# Side-chain replacements in a nanobody against a Lachnospiraceae toxin

The target is a toxin from Lachnospiraceae bacteria, possibly a single domain of the full protein. Its site consists of strands bearing hydrophobic and aromatic side chains, with charged residues among them and in the neighbouring loops.

Target sequence: MEVIIIKSTKDDIQFSTGYLMLDLDYDTSDIVERLKELTLAEYSETLIDKDDSNPPLLFVFGKSIDNKLVYIKLKIKGNTSKKILCLSFHYARHNMNFPYK

Starting nanobody (VHH) sequence: EVQLVESGGGVVQPGRSLRLSCAASGFTFSKYMMHWVRQAPGKGLEWIGNIHVKGSTNYNPSLKSLVTISRDDSTNTLYLQMNSLRAEDTAIYYCAREGPPDNGGPGGGLSMYWGKGTLVTVSS

Residues are numbered sequentially along each chain, not by an antibody scheme. All structures and binding effects described here are computed predictions, and none has been measured.

At the start, the binder's framework residues L45, W47 and W114 cover target T46, P56, L57 and F59, while H35 of CDR1 rests against target I48. The long CDR3 loop reaches target L47, I48, Y71, K73 and H90. Each mutant is built on and compared with the working design, meaning the best design so far.

1. Consider G109A, in CDR3. Relative to the starting design, predicted affinity is lowered. Binder G109 only grazes target L47, I48 and L58, and with alanine the complex cannot be modelled reliably. A methyl group might seem to suit such hydrophobic neighbours, but the loop may need glycine's small size or backbone freedom.

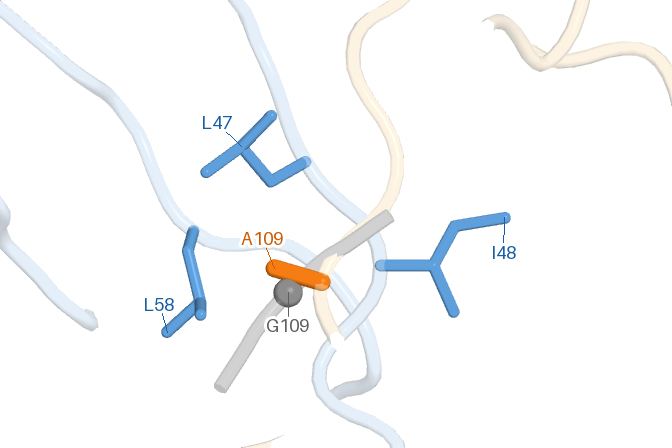
G109A beside target L47, I48 and L58, with the old side chain gray, the new one orange and target residues blue. The close-ups each come from a single predicted structure, whose polar contacts are dashed; the text follows the consensus of the predictions, so the two can differ.

2. The L110F mutant's engagement with the target is predicted to fade. Binder L110, in CDR3, forms a backbone-to-backbone hydrogen bond with target I48, and the mutant has no dependable placement. Phenylalanine offers the same backbone groups, so the trouble presumably lies in fitting its rigid ring.

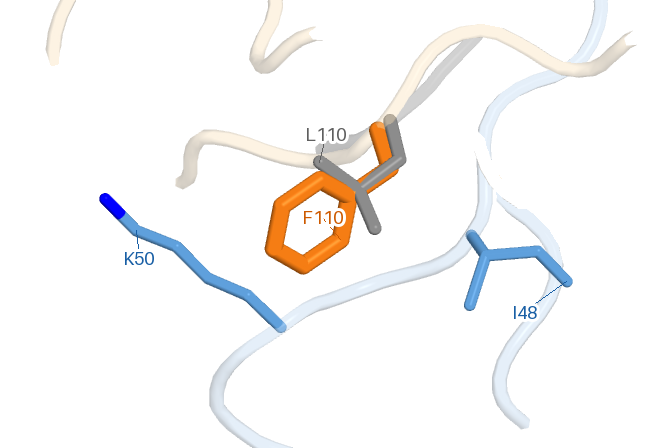
L110F with target I48 and K50.

3. The expected consequence of D102L/P106Y/G109I, all in CDR3, is weakened binding. Binder D102 lies against target L47, hydrogen-bonds to Y71 and forms a salt bridge with K73, though it sits near the like-charged E45. The backbone of binder P106 also bonds to target K73. The mutant's position is uncertain, and the lost charge cannot be separated from the added bulk at 106 and 109.

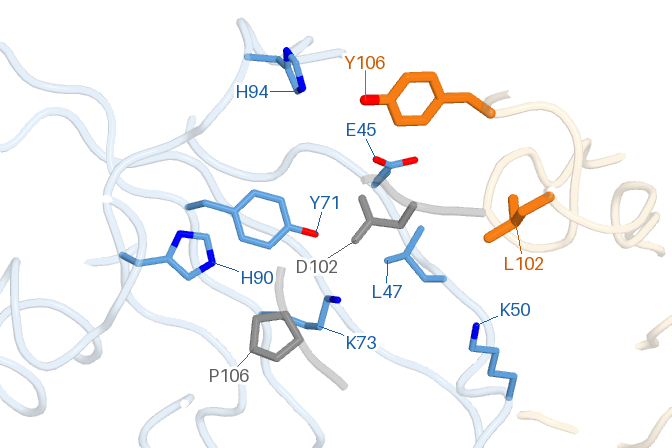
P106Y and D102L laid onto the earlier design's pose, near target E45, L47, Y71, K73 and H90.

4. If G109V is made, the binder is expected to bind the target worse. Glycine's light touch on target L47, I48 and L58 gives way to no trustworthy arrangement. As with alanine, a hydrophobic side chain may crowd the loop, and branched valine also restricts the backbone.

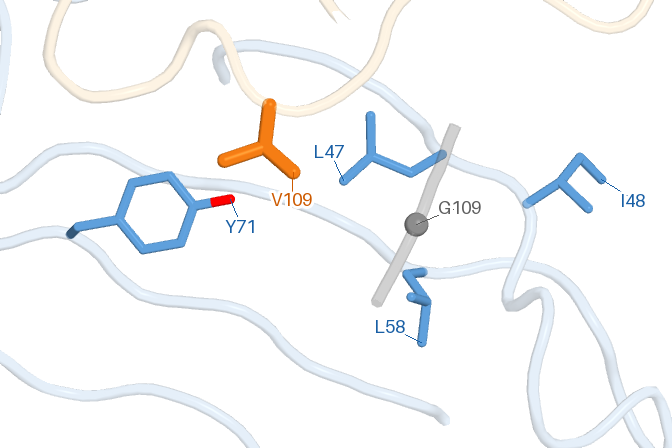
G109V laid onto the earlier design's pose, with target L47, I48, L58 and Y71.

5. Consider G104N, in CDR3. Relative to the working design, predicted affinity is raised. Glycine made a backbone hydrogen bond to target H90. Asparagine instead nestles against target Y71, A92, R93 and H94, bonding through its backbone to R93 and through its side chain to the backbone of R93 and H94. An amide can both donate and accept hydrogen bonds, which probably suits this target loop and outweighs the loss of binder G108's backbone bond to target K73. G104N is carried forward.

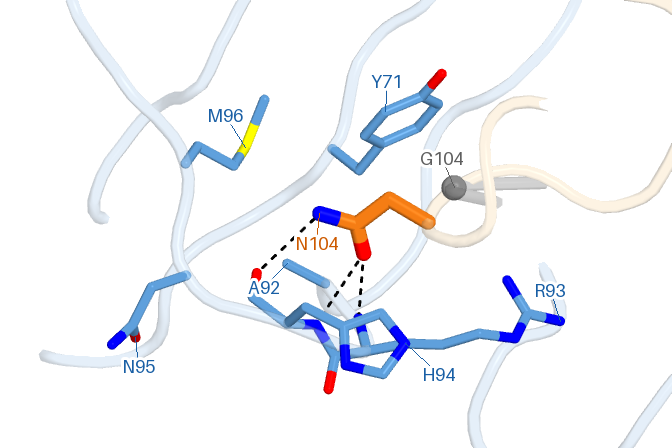
G104N with target Y71, A92, R93 and H94.

6. The G109N mutant's modelled engagement fades sharply. Binder G109 now skims target K73 as well as L47, I48 and L58, and the asparagine version cannot be placed with confidence. A polar side chain loses here as the hydrophobic ones did, which points to space or backbone shape as the constraint.

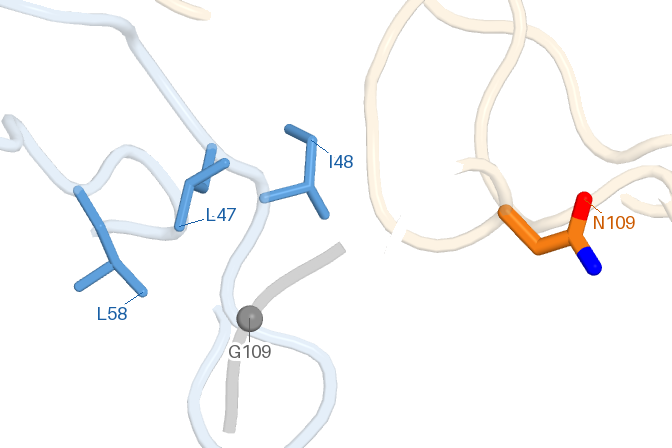
G109N laid onto the earlier design's pose, with target L47, I48 and L58.

7. The predicted consequence of L110Q is greatly weakened binding. In the working design, binder L110 keeps its backbone bond with target I48 and leans on K50. No reliable complex emerges with glutamine. Leucine plausibly fits the hydrocarbon stem of that lysine better than either a polar amide or an aromatic ring.

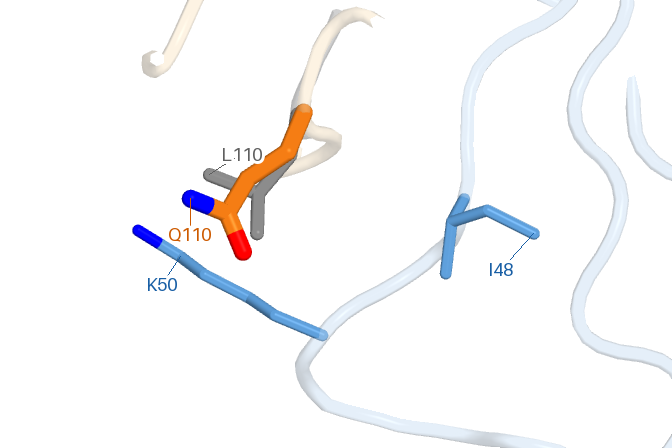
L110Q with target I48 and K50.

8. If P106K/G108F/M112V is made in CDR3, the binder is expected to bind far worse. Beforehand, binder P106 rests on target H90, binder G108 pairs its backbone with that of target K50, and binder M112 contacts target I48. The mutant's contacts are uncertain. A lysine at 106 could be repelled by nearby basic target residues, but no single replacement can be blamed.

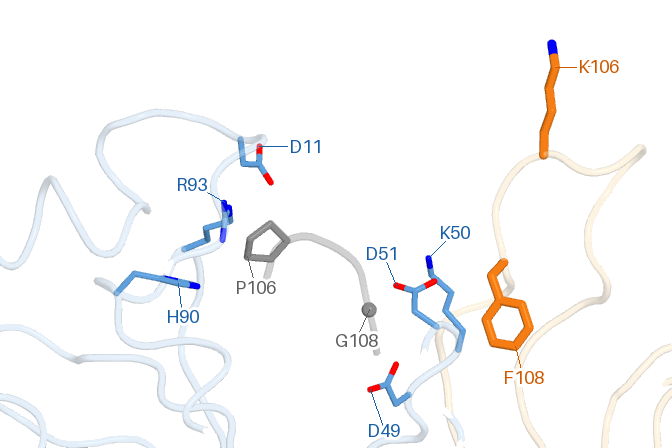
G108F and P106K laid onto the earlier design's pose, near target D49, K50, D51, H90 and R93.

9. Consider D102I. Computed affinity falls far below that of the working design. Binder D102 here touches target L47 and hydrogen-bonds to Y71, while the mutant finds no convincing pose. Isoleucine would remove the like-charge pairing with target E45, but its side chain cannot hydrogen-bond, and the polar contact appears to matter more.

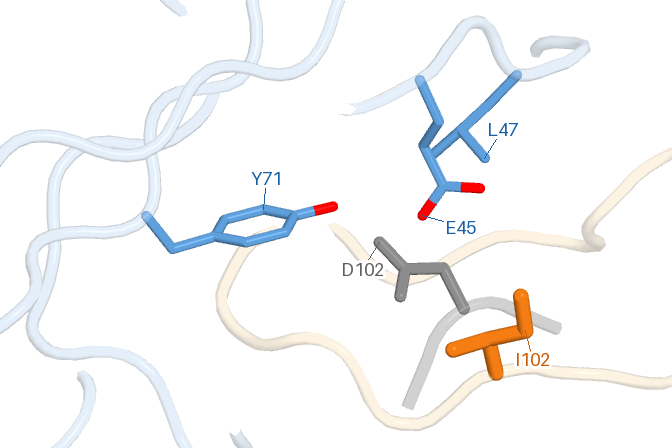
D102I laid onto the earlier design's pose, with target E45, L47 and Y71.

10. The P106D mutant's engagement is predicted to intensify greatly. Proline lay against target H90, whereas aspartate forms a salt bridge with target K73. Binder G105 also gains a backbone hydrogen bond to target R93. The complementary charge probably helps, and removing proline's ring may let the loop settle differently. P106D joins G104N in the working design.

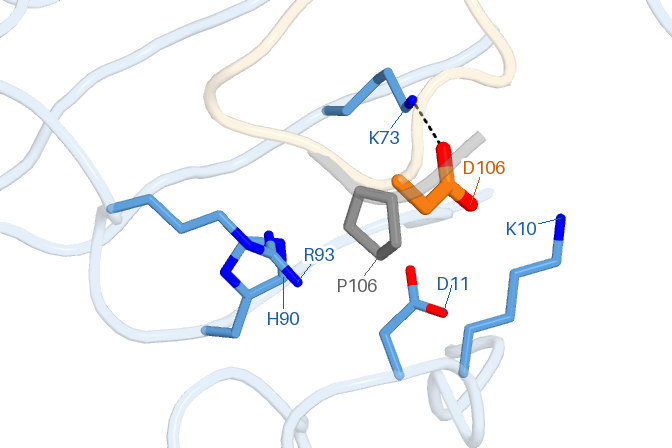
P106D with target K10, D11, K73, H90 and R93.

11. The computed consequence of D102I/D106Y/G108V is much weaker binding. In the working design, binder D102 and D106 both form salt bridges with target K73, and binder G108 bonds to the backbone of target K50. The mutant has neither acid and yields no credible complex. D102I alone was already costly in the previous working design, so the shares of the other replacements are unknown.

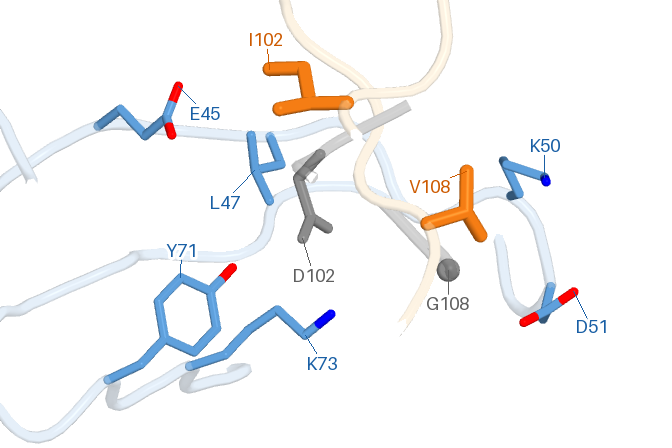
G108V and D102I laid onto the earlier design's pose, near target L47, K50, D51, Y71 and K73.

12. If G105A is made in CDR3, the binder is predicted to bind far worse. Glycine's backbone hydrogen bond to target R93 is exchanged for alanine's contact with target Y71, and binder G107 gains a backbone bond to target K73. New contacts need not add up to a gain: the methyl group may push the loop out of a more favorable shape.

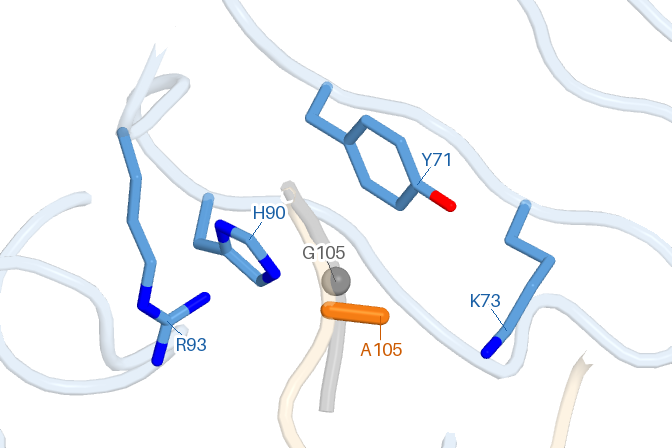
G105A with target Y71, K73, H90 and R93.

13. Consider G109K. Relative to the working design, predicted affinity is greatly lowered. Glycine sat at the edge of contact with target L47, I48, L58 and K73, and the lysine mutant has no well-defined placement. Repulsion from K73 is possible, but the losses with uncharged replacements suggest that adding a side chain is itself the problem.

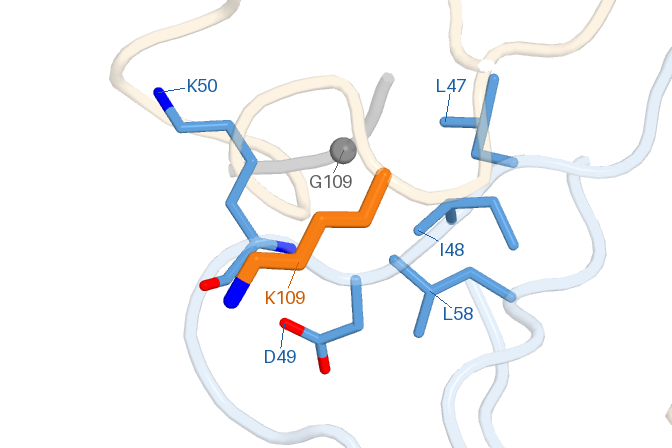
G109K laid onto the earlier design's pose, with target L47, I48, D49, K50 and L58.

14. The G105I mutant's engagement is expected to fade steeply. Binder G105 supplies the backbone bond to target R93, and with isoleucine the interface cannot be modelled dependably. Together with the alanine result, this suggests a turn that needs glycine's compactness or flexibility.

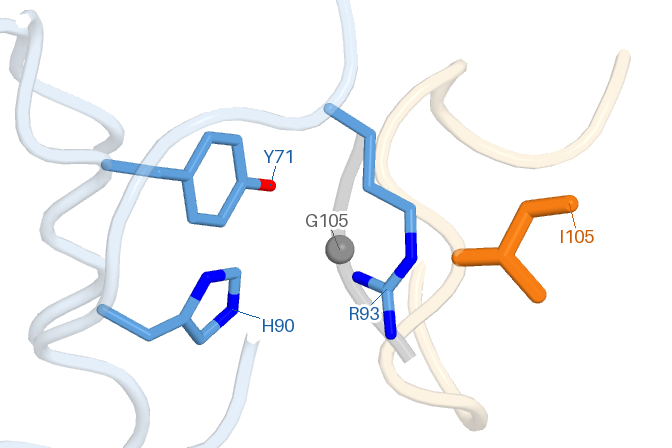
G105I with target Y71, H90 and R93.

15. The predicted consequence of E98W, at the start of CDR3, is severely weakened binding. Binder E98 only brushes target I48 and the mutant's pose is unresolved, so the contacts do not explain the loss. Glutamate may support the loop's own structure, or tryptophan may simply be too large.

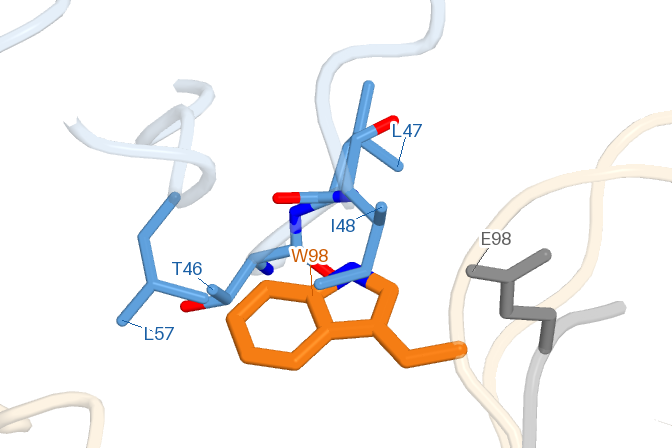
E98W laid onto the earlier design's pose, with target T46, L47, I48 and L57.

16. If D102E/G108R/M112L is made, the binder is expected to bind better. Binder E102 retains the contact with target L47 and the salt bridge with K73, but loses the hydrogen bond to Y71. Binder R108 keeps the backbone bond with target K50 and adds packing and salt bridges with D49 and D51, despite approaching the like-charged K75. Binder L112 contacts target I48, where methionine also reached L47. Arginine's pairing with the acids is a plausible source of the gain, though no mutant isolates it. All three replacements are kept.

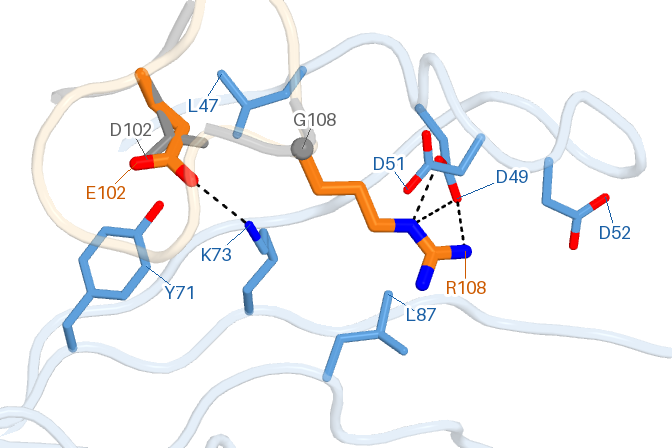
G108R and D102E with target L47, D49, D51, Y71 and K73.

The best design overall is D102E/G104N/P106D/G108R/M112L. Its predicted binding is far better than that of the start, and its interface is modelled with confidence.

Final sequence: EVQLVESGGGVVQPGRSLRLSCAASGFTFSKYMMHWVRQAPGKGLEWIGNIHVKGSTNYNPSLKSLVTISRDDSTNTLYLQMNSLRAEDTAIYYCAREGPPENNGDGRGLSLYWGKGTLVTVSS

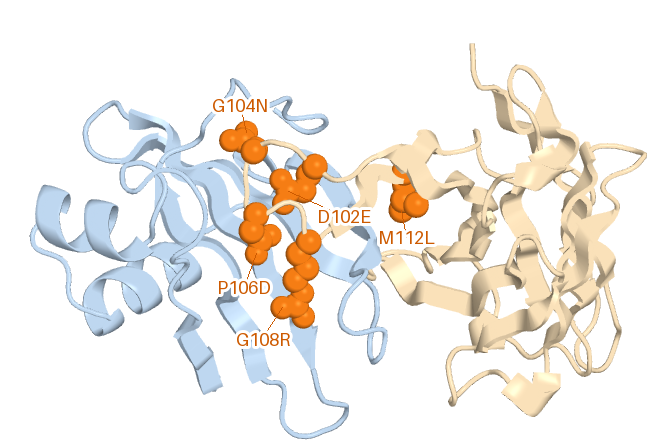
The whole final complex, with the target pale blue, the binder pale orange and the side chains that differ from the start as orange spheres.

For this target, the predictions favor a largely hydrophobic footing combined with a CDR3 that matches the local charges. Binder H35, L45, W47, L112 and W114 cover the patch around target T46, I48, L57 and F59, while leucine at 110 bonds to the backbone of target I48 and lies against K50. Acidic side chains at binder 102 and 106 pair with target K73, and asparagine at 104 hydrogen-bonds to the backbone of target R93 and H94. Arginine at binder 108 complements target D49 and D51, although it is favored only as part of a combination.

The predictions argue against replacing the glycines at binder 105 and 109, where even alanine is costly. They also disfavor a hydrophobic residue in place of the acid at 102, phenylalanine or glutamine at 110, and tryptophan at 98. On this surface, a binder residue with little contact does not necessarily mark a space to fill.